# Fitting a nanobody to the helical face of a chemosensory protein

The site posed a problem of mixed chemistry: a binder had to cover exposed nonpolar side chains on a helical surface while accommodating the acidic and basic groups around them. The target was a chemosensory protein from Ditrysia, and the binder was a nanobody (VHH).

Target sequence: MLAVCFLVYIVTPVLSDYYNPRYDDFDINPLIENDRILVSYSKCFLDQGPCTPEAKDFKKVIPEALESSCGKCSPKQKQLIKTVIRAIIAAHPYTWDQLVNKYDGEKKHRETFNKFLEEKDR

Starting nanobody: EVQLVESGGGLVQPGGSLTLSCAASGFTYNFPFVAWYRQAPGKKRELVAYIFGEDNILYMKSVKGRFTISRDNAKNSVYLQMNSLRAEDTAVYYCAALDLSENALYWGQGTLVTVSS

A model of the two together, with the target as the first chain:
């Protein structure tokens, strides 16, 4: 008696769980164009000033995003994050130094984060 | 012994052009971030333009359309082409580079640009 077994392979693509997609459309132009807003967000991340609800949400995920090289960031979120970081570096290089020391003081993620930051924009 | 050396400053008439150069030495690799800043007498140092990697470029509104930043990684150099110069562009111009691996910010000594009739 021959049993014919048809194996149905359900090939599901591995879907990355991204951070909340409401942040894909976050408008970064006020941050980039208004130094006072950029400084306010930076102070929030440094525990040196108050956080907006959005900044508080972003701050919570900084350690995980750093560890994963933004592995859970959507493509839009990656572009937004890189643009804001480059703006902080350019306008406030000493504030950037403080941020790096706060979140990666042991230098565990420098190479992978630098590769992420150097990726071409799309 | 990381060093940045600016050159190309000088006296120029309004509407004129200058090219500033920033040459880097003592680095073990190319820096991804290089920026030009300027400081006019009695004012705070301000960003002018940056280049991040090959083609992530930003210009401040006051110089957009008149200034062009570029890099030559083979010469380990960054340039600022300044066209249509105005009296308001008079300042000491500084280049800066960030070593992302060490999070070390390096500054040049500055080069003076004077725009005057």
């Amino acid at each position: 008696m021959l049993a014919v077994c048809f194996l149905v392979y359900i090939v599901t693509p591995v879907l990355s769980d991204y951070y909340n997609p409401r942040y894909d459309d976050f408008d970064i132009n006020p941050l980039i164009e208004n130094d006072r807003i950029l400084v306010s967000y930076s102070k929030c991340f440094l525990d040196q000033g108050p956080c907006t609800p959005e900044a508080k949400d972003f701050k919570k995920v900084i350690p995980e995003a750093l560890e994963s090289s933004c592995g859970k960031c959507s493509p839009k979120q990656k572009q937004l994050i890189k643009t804001v970081i480059r703006a902080i570096i350019a306008a406030h290089p000493y504030t950037w130094d403080q941020l790096v020391n706060k979140y990666d003081g042991e230098k565990k993620h420098r190479e992978t984060f630098n590769k992420f930051l150097e990726e071409k924009d799309r | 012994e990381v060093q940045l050396v600016e050159s190309g400053g000088g006296l120029v008439q309004p509407g004129g052009s200058l090219t500033l150069s920033c040459a880097a030495s003592g680095f073990t690799y190319n820096f991804p971030f290089v920026a030009w800043y300027r400081q006019a007498p009695g004012k705070k140092r301000e960003l002018v333009a940056y280049i991040f990697g090959e083609d992530n470029i930003l210009y401040m509104k006051s110089v957009k359309g008149r200034f062009t930043i570029s890099r030559d990684n083979a010469k380990n150099s960054v340039y600022l082409q300044m066209n249509s110069l105005r009296a308001e562009d008079t300042a000491v111009y500084y280049c800066a580079a960030l070593d992302l691996s060490e999070n070390a910010l390096y500054w040049g000594q500055g080069t003076l640009v004077t725009v005057s009739s």

Residues are numbered sequentially along each chain, not by an antibody scheme. At the start, the nanobody's F33, Y37, L47 and Y50 gathered around target A90. Its F52 lay against target R86, L117 and E118, and its CDR3 loop reached across target P93, D97, V100 and N114.

Structures and binding changes alike were computed, with nothing measured in the lab. A script chose the swaps, and each candidate was built on and compared with the best design so far, called the working design.

## 1. N103Q

N103Q, when placed in the starting design, left predicted binding about where it was. In CDR3, N103 had hydrogen-bonded to target D97 and rested on V100. Glutamine, longer by a methylene, kept those contacts and also hydrogen-bonded to target R110. The extra reach brought no clear benefit, and the swap was set aside.

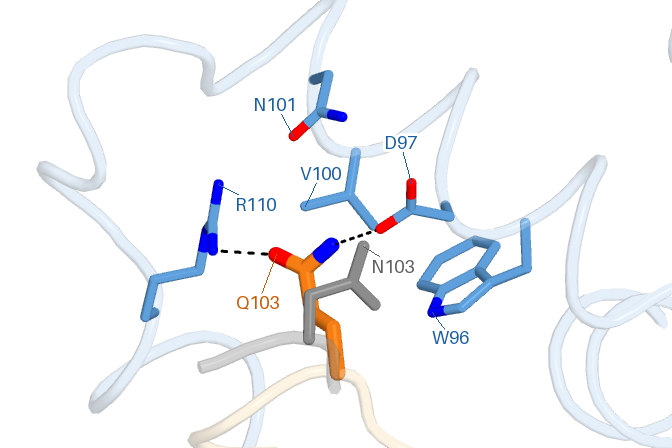
N103Q, with the old side chain in gray, the new one in orange, and target W96, D97, V100, N101 and R110 in blue. These views use one predicted model apiece and draw its polar contacts as dashes; only those that persist from model to model count as bonds in the text.

## 2. L98Y/N103Q

For the L98Y/N103Q variant, predicted binding improved. In CDR3, L98 had touched target I89, whereas tyrosine spread across I89, P93 and W96 and hydrogen-bonded to D97. Binder Q103 formed hydrogen bonds with target D97, N101 and R110, and binder N56 with the backbone of target E119. Since N103Q alone had been neutral, the gain probably depended on the tyrosine, whose ring and hydroxyl suit a nonpolar patch beside an acid. This became the working design.

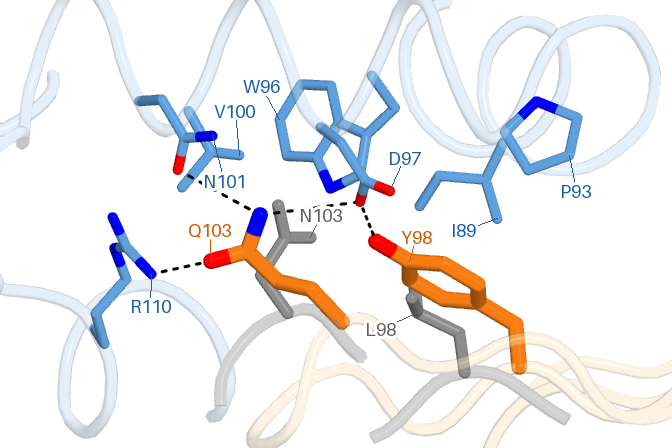
L98Y/N103Q among target I89, P93, W96, D97, N101 and R110.

## 3. Y50N/F52Y

With Y50N/F52Y, the modelled hold on the target loosened sharply. In CDR2, Y50 had lain against target R86 and A90, which the short asparagine only grazed. Binder Y52 kept the phenylalanine's contacts with target R86, L117 and E118. Some packing appeared elsewhere, but binder Y98 lost target P93. Removing the ring at position 50 was a plausible cause, though the new hydroxyl at 52 could have contributed. Neither swap was kept.

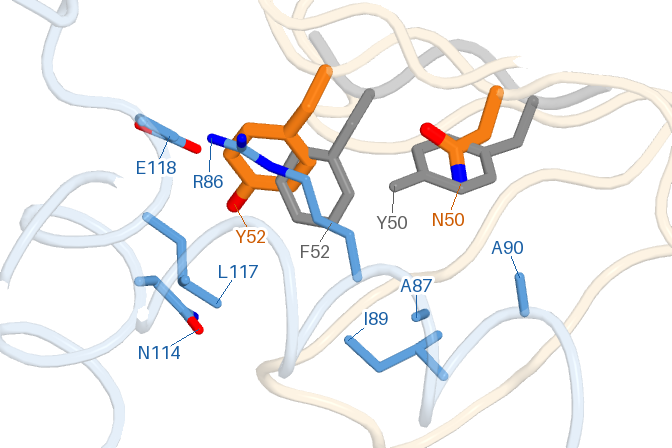
Y50N/F52Y beside target R86, A90, L117 and E118.

## 4. Y98M/L100F

Set against the working design, Y98M/L100F came out far worse in predicted binding. In CDR3, Y98 had engaged target I89, P93, W96 and D97, while L100 had touched target N114 and E118. The variant could not be placed reliably, so its contacts were unknown. Methionine lacks tyrosine's ring and hydroxyl, and phenylalanine needs more room than leucine, so either swap could have hurt. The pair was dropped.

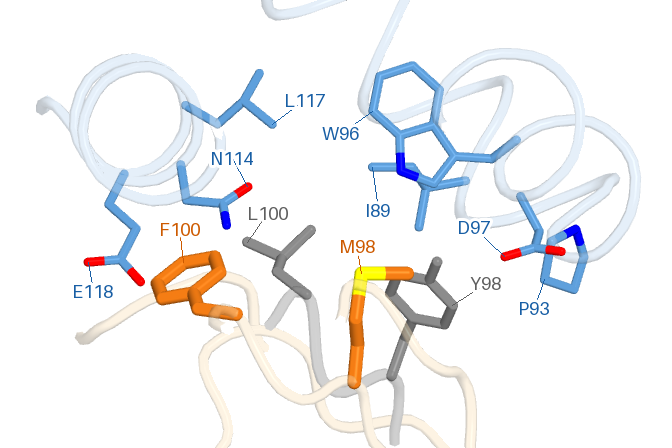
Y98M/L100F with target I89, P93, W96, D97, N114 and E118.

## 5. F33I/Y50E

When F33I/Y50E went into the binder, predicted affinity fell steeply. F33 in CDR1 had covered target I89 and A90, and binder Y50 had covered target R86 and A90. No dependable arrangement of the complex emerged. Glutamate might seem a natural partner for the target's arginine, but any attraction apparently failed to make up for the lost aromatic surface. The working design stayed as it was.

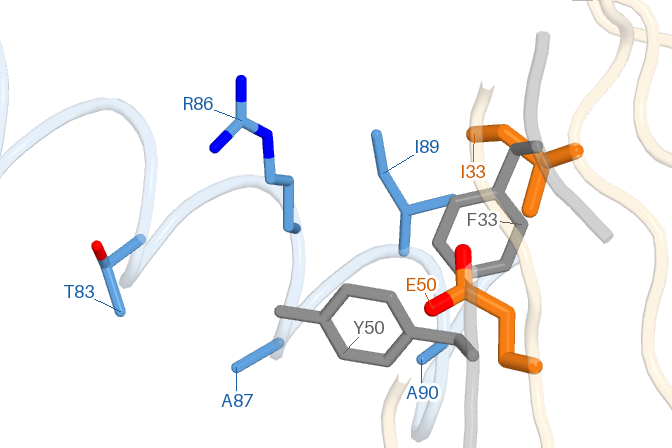
F33I/Y50E with target R86, A87, I89 and A90.

## 6. F33L/S101V

Placed in the working design, F33L/S101V left computed binding essentially unmoved. Binder L33 met target I89 and A90 as phenylalanine had, and V101 in CDR3, like serine, only brushed target N114. Binder Y50 and L100 gained some packing, while N56 lost its bond to target E119. Position 33 thus seemed able to work with a nonpolar side chain that had no ring. The swaps were not carried forward.

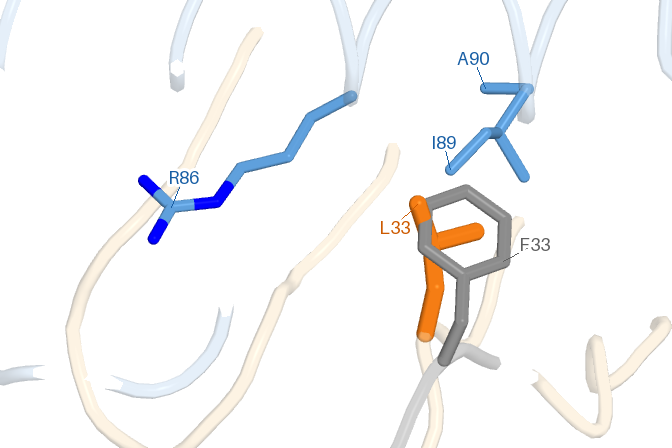
F33L against target R86, I89 and A90.

## 7. Q103E

For the Q103E variant, predicted binding deteriorated. The binder's glutamine had hydrogen-bonded to target D97, N101 and R110. Glutamate formed a salt bridge with R110 but gave up the other partners. An amide can both donate and accept hydrogen bonds, whereas a carboxylate only accepts them and would be repelled by target D97, which probably outweighed the new ion pair. Q103 stayed.

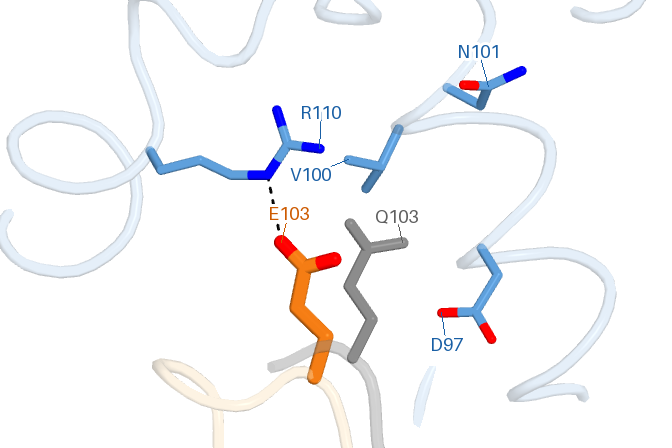
Q103E among target D97, V100, N101 and R110.

## 8. F52K

With F52K, the binder's predicted grip became much looser. The CDR2 phenylalanine had lain across target R86, L117 and E118, and the lysine variant yielded no trustworthy placement. This lone swap showed how sensitive the position was, probably because it removed a flat nonpolar face and put a positive charge near the target's arginine. F52 was retained.

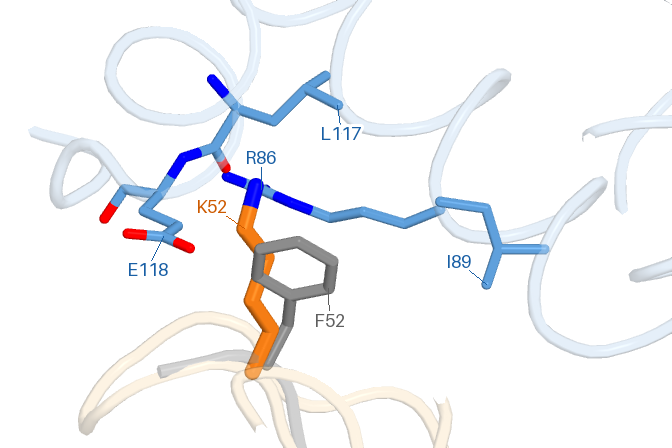
F52K laid onto the earlier design's pose, with target R86, I89, L117 and E118.

## 9. L58R

Compared with the working design, L58R came out better in predicted binding. Leucine at this CDR2 position had rested on target I32, and arginine did the same, as its long hydrocarbon stem allows. No new salt bridge appeared, and binder N56 lost its hydrogen bond to the backbone of target E119, so the contacts did not explain the gain. R58 joined Y98 and Q103 in the working design.

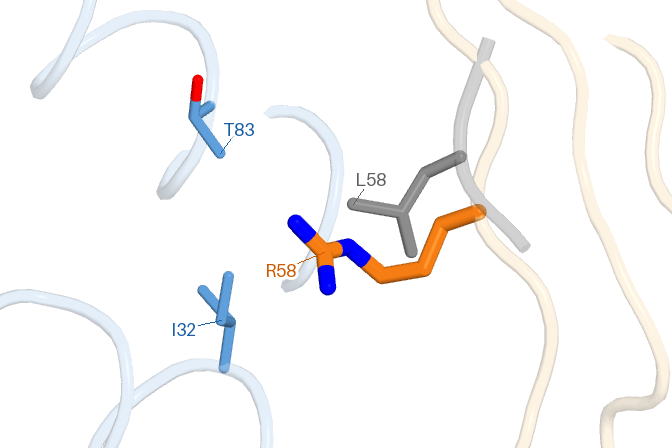
L58R beside target I32 and T83.

## 10. Y50W/Q103N

When Y50W/Q103N was introduced, expected affinity fell. Binder W50 kept the tyrosine's contacts with target R86 and A90 and added A87. In CDR3, however, the shorter N103 lost the hydrogen bonds to target N101 and R110, and binder Y98 lost its bond to target D97. A new bond from the binder's L100 backbone to target N114 did not rescue it. The thinner polar network may have mattered, as may tryptophan's bulk. Both swaps were discarded.

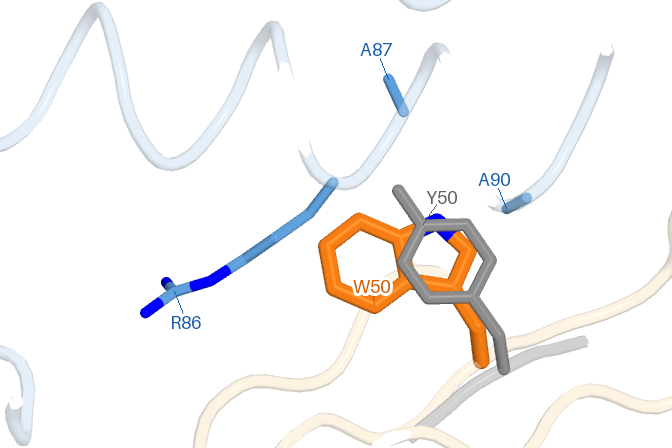
Y50W over target R86, A87 and A90.

## 11. F33Y/Y50F

F33Y/Y50F, once in the working design, shifted predicted binding very unfavorably. The pair added a hydroxyl in CDR1 and removed one in CDR2. Both rings kept their packing partners, and binder Y33 even gained a hydrogen bond to the backbone of target A90. These contacts gave no clear reason for so large a loss, although burying a hydroxyl near target I89 could cost more than the bond repaid. The candidate was not kept.

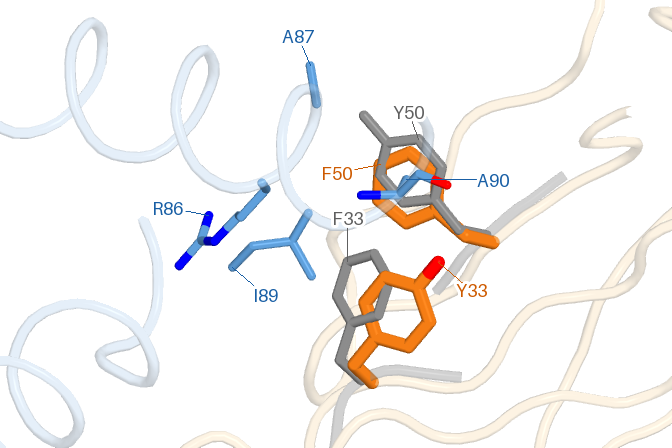
F33Y/Y50F against target R86, A87, I89 and A90.

## 12. F33Y/F52Y

For the F33Y/F52Y variant, modelled binding deteriorated severely. Binder Y33 again bonded to the backbone of target A90 while keeping its packing. Binder Y52 stayed on target R86 and L117, but both it and binder L100 lost target E118. Every candidate with tyrosine at 33 or 52 had now fared badly, hinting that these positions disfavored a polar tip, though neither swap was tested alone. Both phenylalanines stayed.

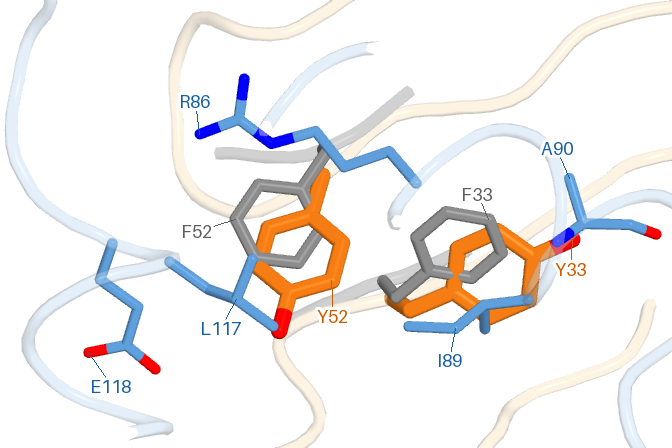
F33Y/F52Y with target R86, I89, A90, L117 and E118.

## 13. Y50E/F52E

With Y50E/F52E, the computed hold on the target slackened greatly. Both CDR2 rings had leaned on target R86, with Y50 also covering target A90 and F52 covering target L117 and E118. The glutamate version gave no credible complex. The region around the arginine appeared to favor broad packing surfaces over opposite charges, and target E118 may also have repelled an acid at binder position 52. The pair was rejected.

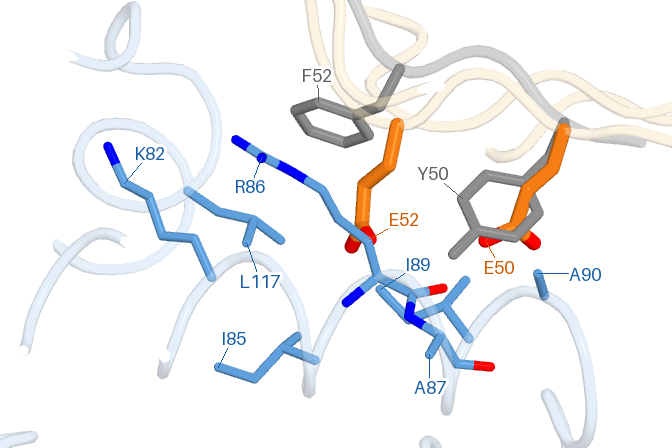
Y50E/F52E laid onto the earlier design's pose, with target K82, R86, A90 and L117.

## 14. S101R

Measured against the working design in the predictions, S101R was roughly equivalent. The CDR3 serine had only skimmed target N114, whereas arginine reached out to form a salt bridge with target E118. Ion pairs at a protein surface often yield little because both charges must shed water, which may have been the case here. The swap was not adopted.

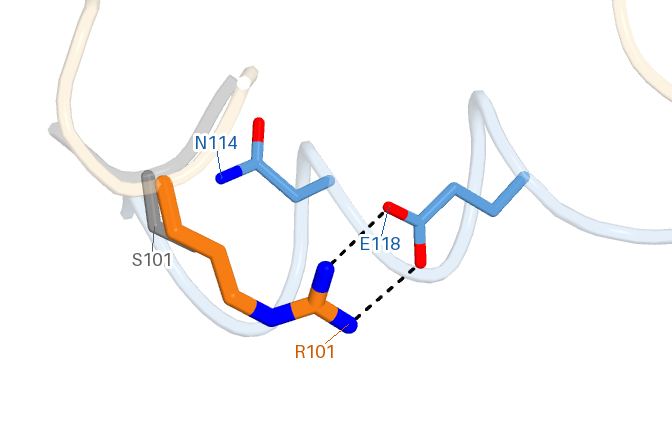
S101R near target N114 and E118.

## 15. S101L/L105I

When S101L/L105I went into CDR3, predicted affinity rose. Where serine had scarcely reached target N114, binder L101 settled against both E111 and N114. Binder I105 kept the leucine's contact with target P93. Elsewhere, binder Q103 gained a hydrogen bond to the backbone of target D97, and binder L100 lost target E118. Leucine lying along the carbon portions of polar side chains was a plausible source of the gain, but the swaps were not separated. Both entered the working design.

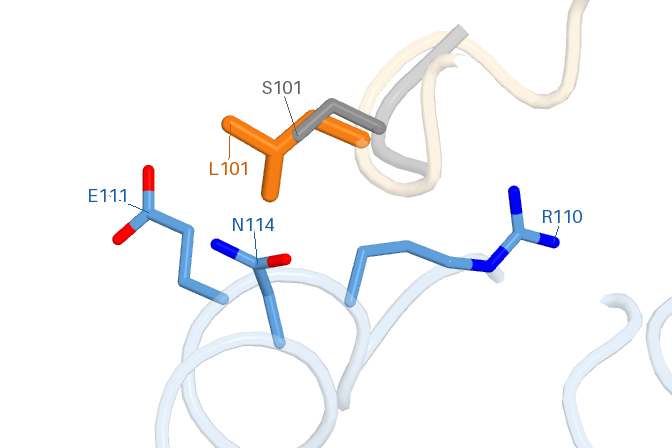
S101L beside target R110, E111 and N114.

## 16. L101S/Q103N

L101S/Q103N, which restored the starting residues at these CDR3 positions, shifted predicted binding unfavorably. Binder S101 lost the packing against target E111 and N114. Binder N103 still hydrogen-bonded to target D97 but no longer engaged V100, N101 or R110, and binder Y98 lost its bond to target D97. Both shorter side chains seemed to lack reach, though their shares of the loss were unknown. L101 and Q103 remained.

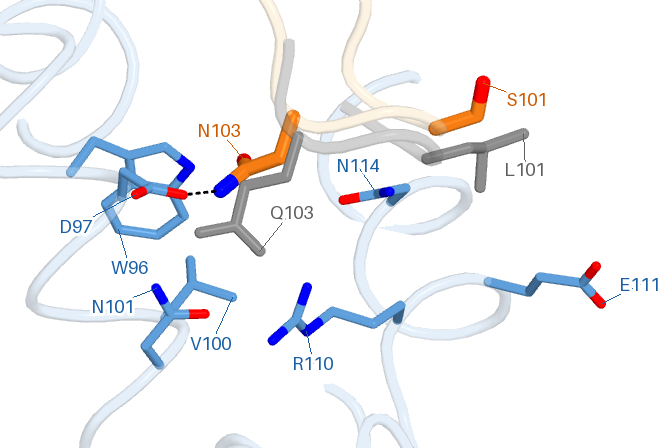
L101S/Q103N among target D97, V100, N101, R110, E111 and N114.

## 17. Y50I/L101N

For the Y50I/L101N variant, expected binding worsened greatly. Binder Y50 had spanned target R86, A87 and A90, but isoleucine met only A90. Asparagine at binder position 101 traded leucine's packing for a hydrogen bond to target N114. Binder L47 also lost target A91, and binder N56 and Q103 lost their bonds to target R86 and the D97 backbone, respectively. Reduced coverage at either swapped position could have been responsible, and neither change was kept.

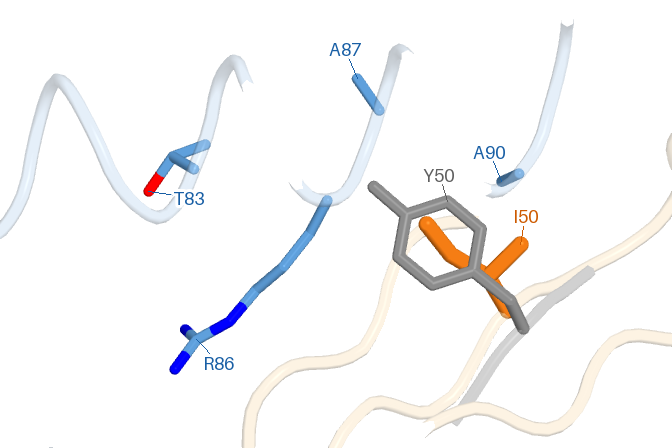
Y50I with target T83, R86, A87 and A90.

## 18. P32A/A104K

With P32A/A104K, the predicted hold loosened. In CDR1, alanine made fuller contact with target E118 than proline had, while CDR3 position 104 had no consistent target partner before or after. Binder L100 moved from target L117 to E118, and binder L47 and Y50 lost target A91 and A87, respectively. The cause may have been indirect, such as altered loop shape without the rigid proline. The working design was unchanged.

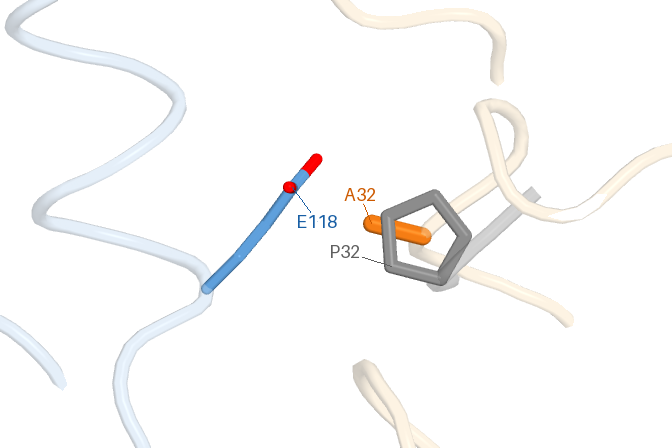
P32A beside target E118.

## 19. Y98M/Q103N

Relative to the working design, Y98M/Q103N came out worse in computed binding. Binder M98 only grazed target I89, P93 and W96 and lacked the tyrosine's hydrogen bond to D97. Binder N103 bonded to target D97 but fell short of V100, N101 and R110. Binder Y50, N56 and L100 lost contacts too. The loss probably reflected CDR3 giving up packing and polar partners together, and the pair was dropped.

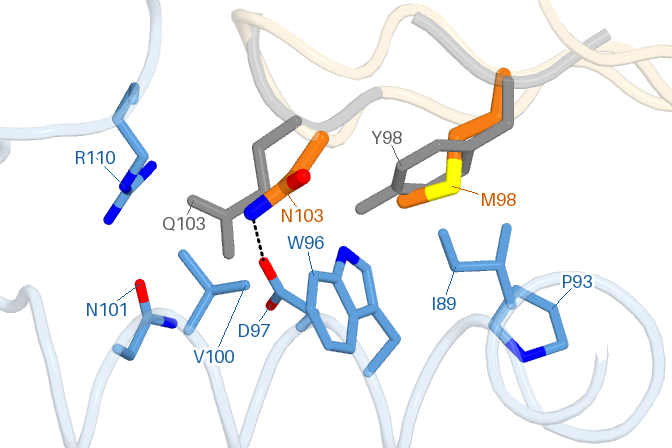
Y98M/Q103N among target I89, P93, W96, D97, N101 and R110.

## The final design

The best design overall was candidate 15, carrying L58R/L98Y/S101L/N103Q/L105I. Its predicted binding was far better than the starting nanobody's, and its interface was modelled with confidence.

Final sequence: EVQLVESGGGLVQPGGSLTLSCAASGFTYNFPFVAWYRQAPGKKRELVAYIFGEDNIRYMKSVKGRFTISRDNAKNSVYLQMNSLRAEDTAVYYCAAYDLLEQAIYWGQGTLVTVSS

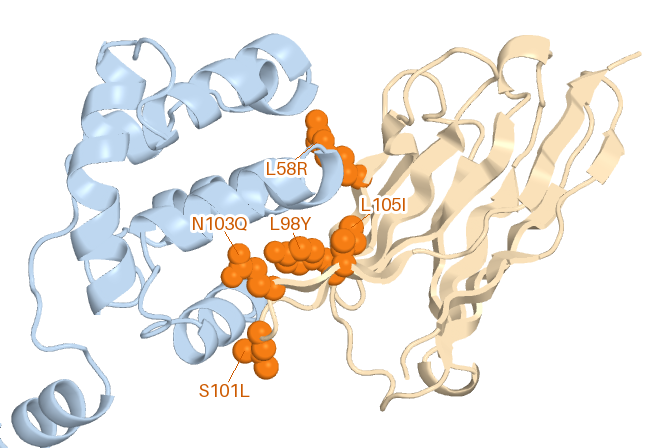
The whole final complex, with the target in pale blue, the binder in pale orange, and side chains that differ from the start as orange spheres.

## What this target wants from a binder

The predictions favored broad, uncharged side chains over target R86, I89, A90 and L117. Binder F33, Y50 and F52 supplied them, supported by the unvaried framework residues Y37 and L47. Position 33 appeared to tolerate leucine. Every candidate that replaced Y50 or F52 lost ground, although only F52K was tested alone.

In CDR3, the predictions favored tyrosine at 98, covering target I89, P93 and W96 while bonding to D97. Alongside it they favored glutamine at 103, a neutral amide long enough to reach target D97, N101 and R110. Binder L100 covered target N114 and L117, and binder L101 and I105 helped as a pair. In CDR2, arginine at 58 was preferred to leucine for reasons the contacts did not reveal.

The predictions argued against lysine at binder position 52 and glutamate at 103. On the weaker evidence of paired swaps, they also disfavored acids or smaller side chains at 50, an acid at 52, hydroxyls at 33 or 52, methionine at 98, asparagine at 103 in the improved designs, and P32A/A104K. An added salt bridge or hydrogen bond was a poor guide on its own: the candidates with better predicted binding all kept the rings at 33, 50 and 52 and paired Y98 with Q103.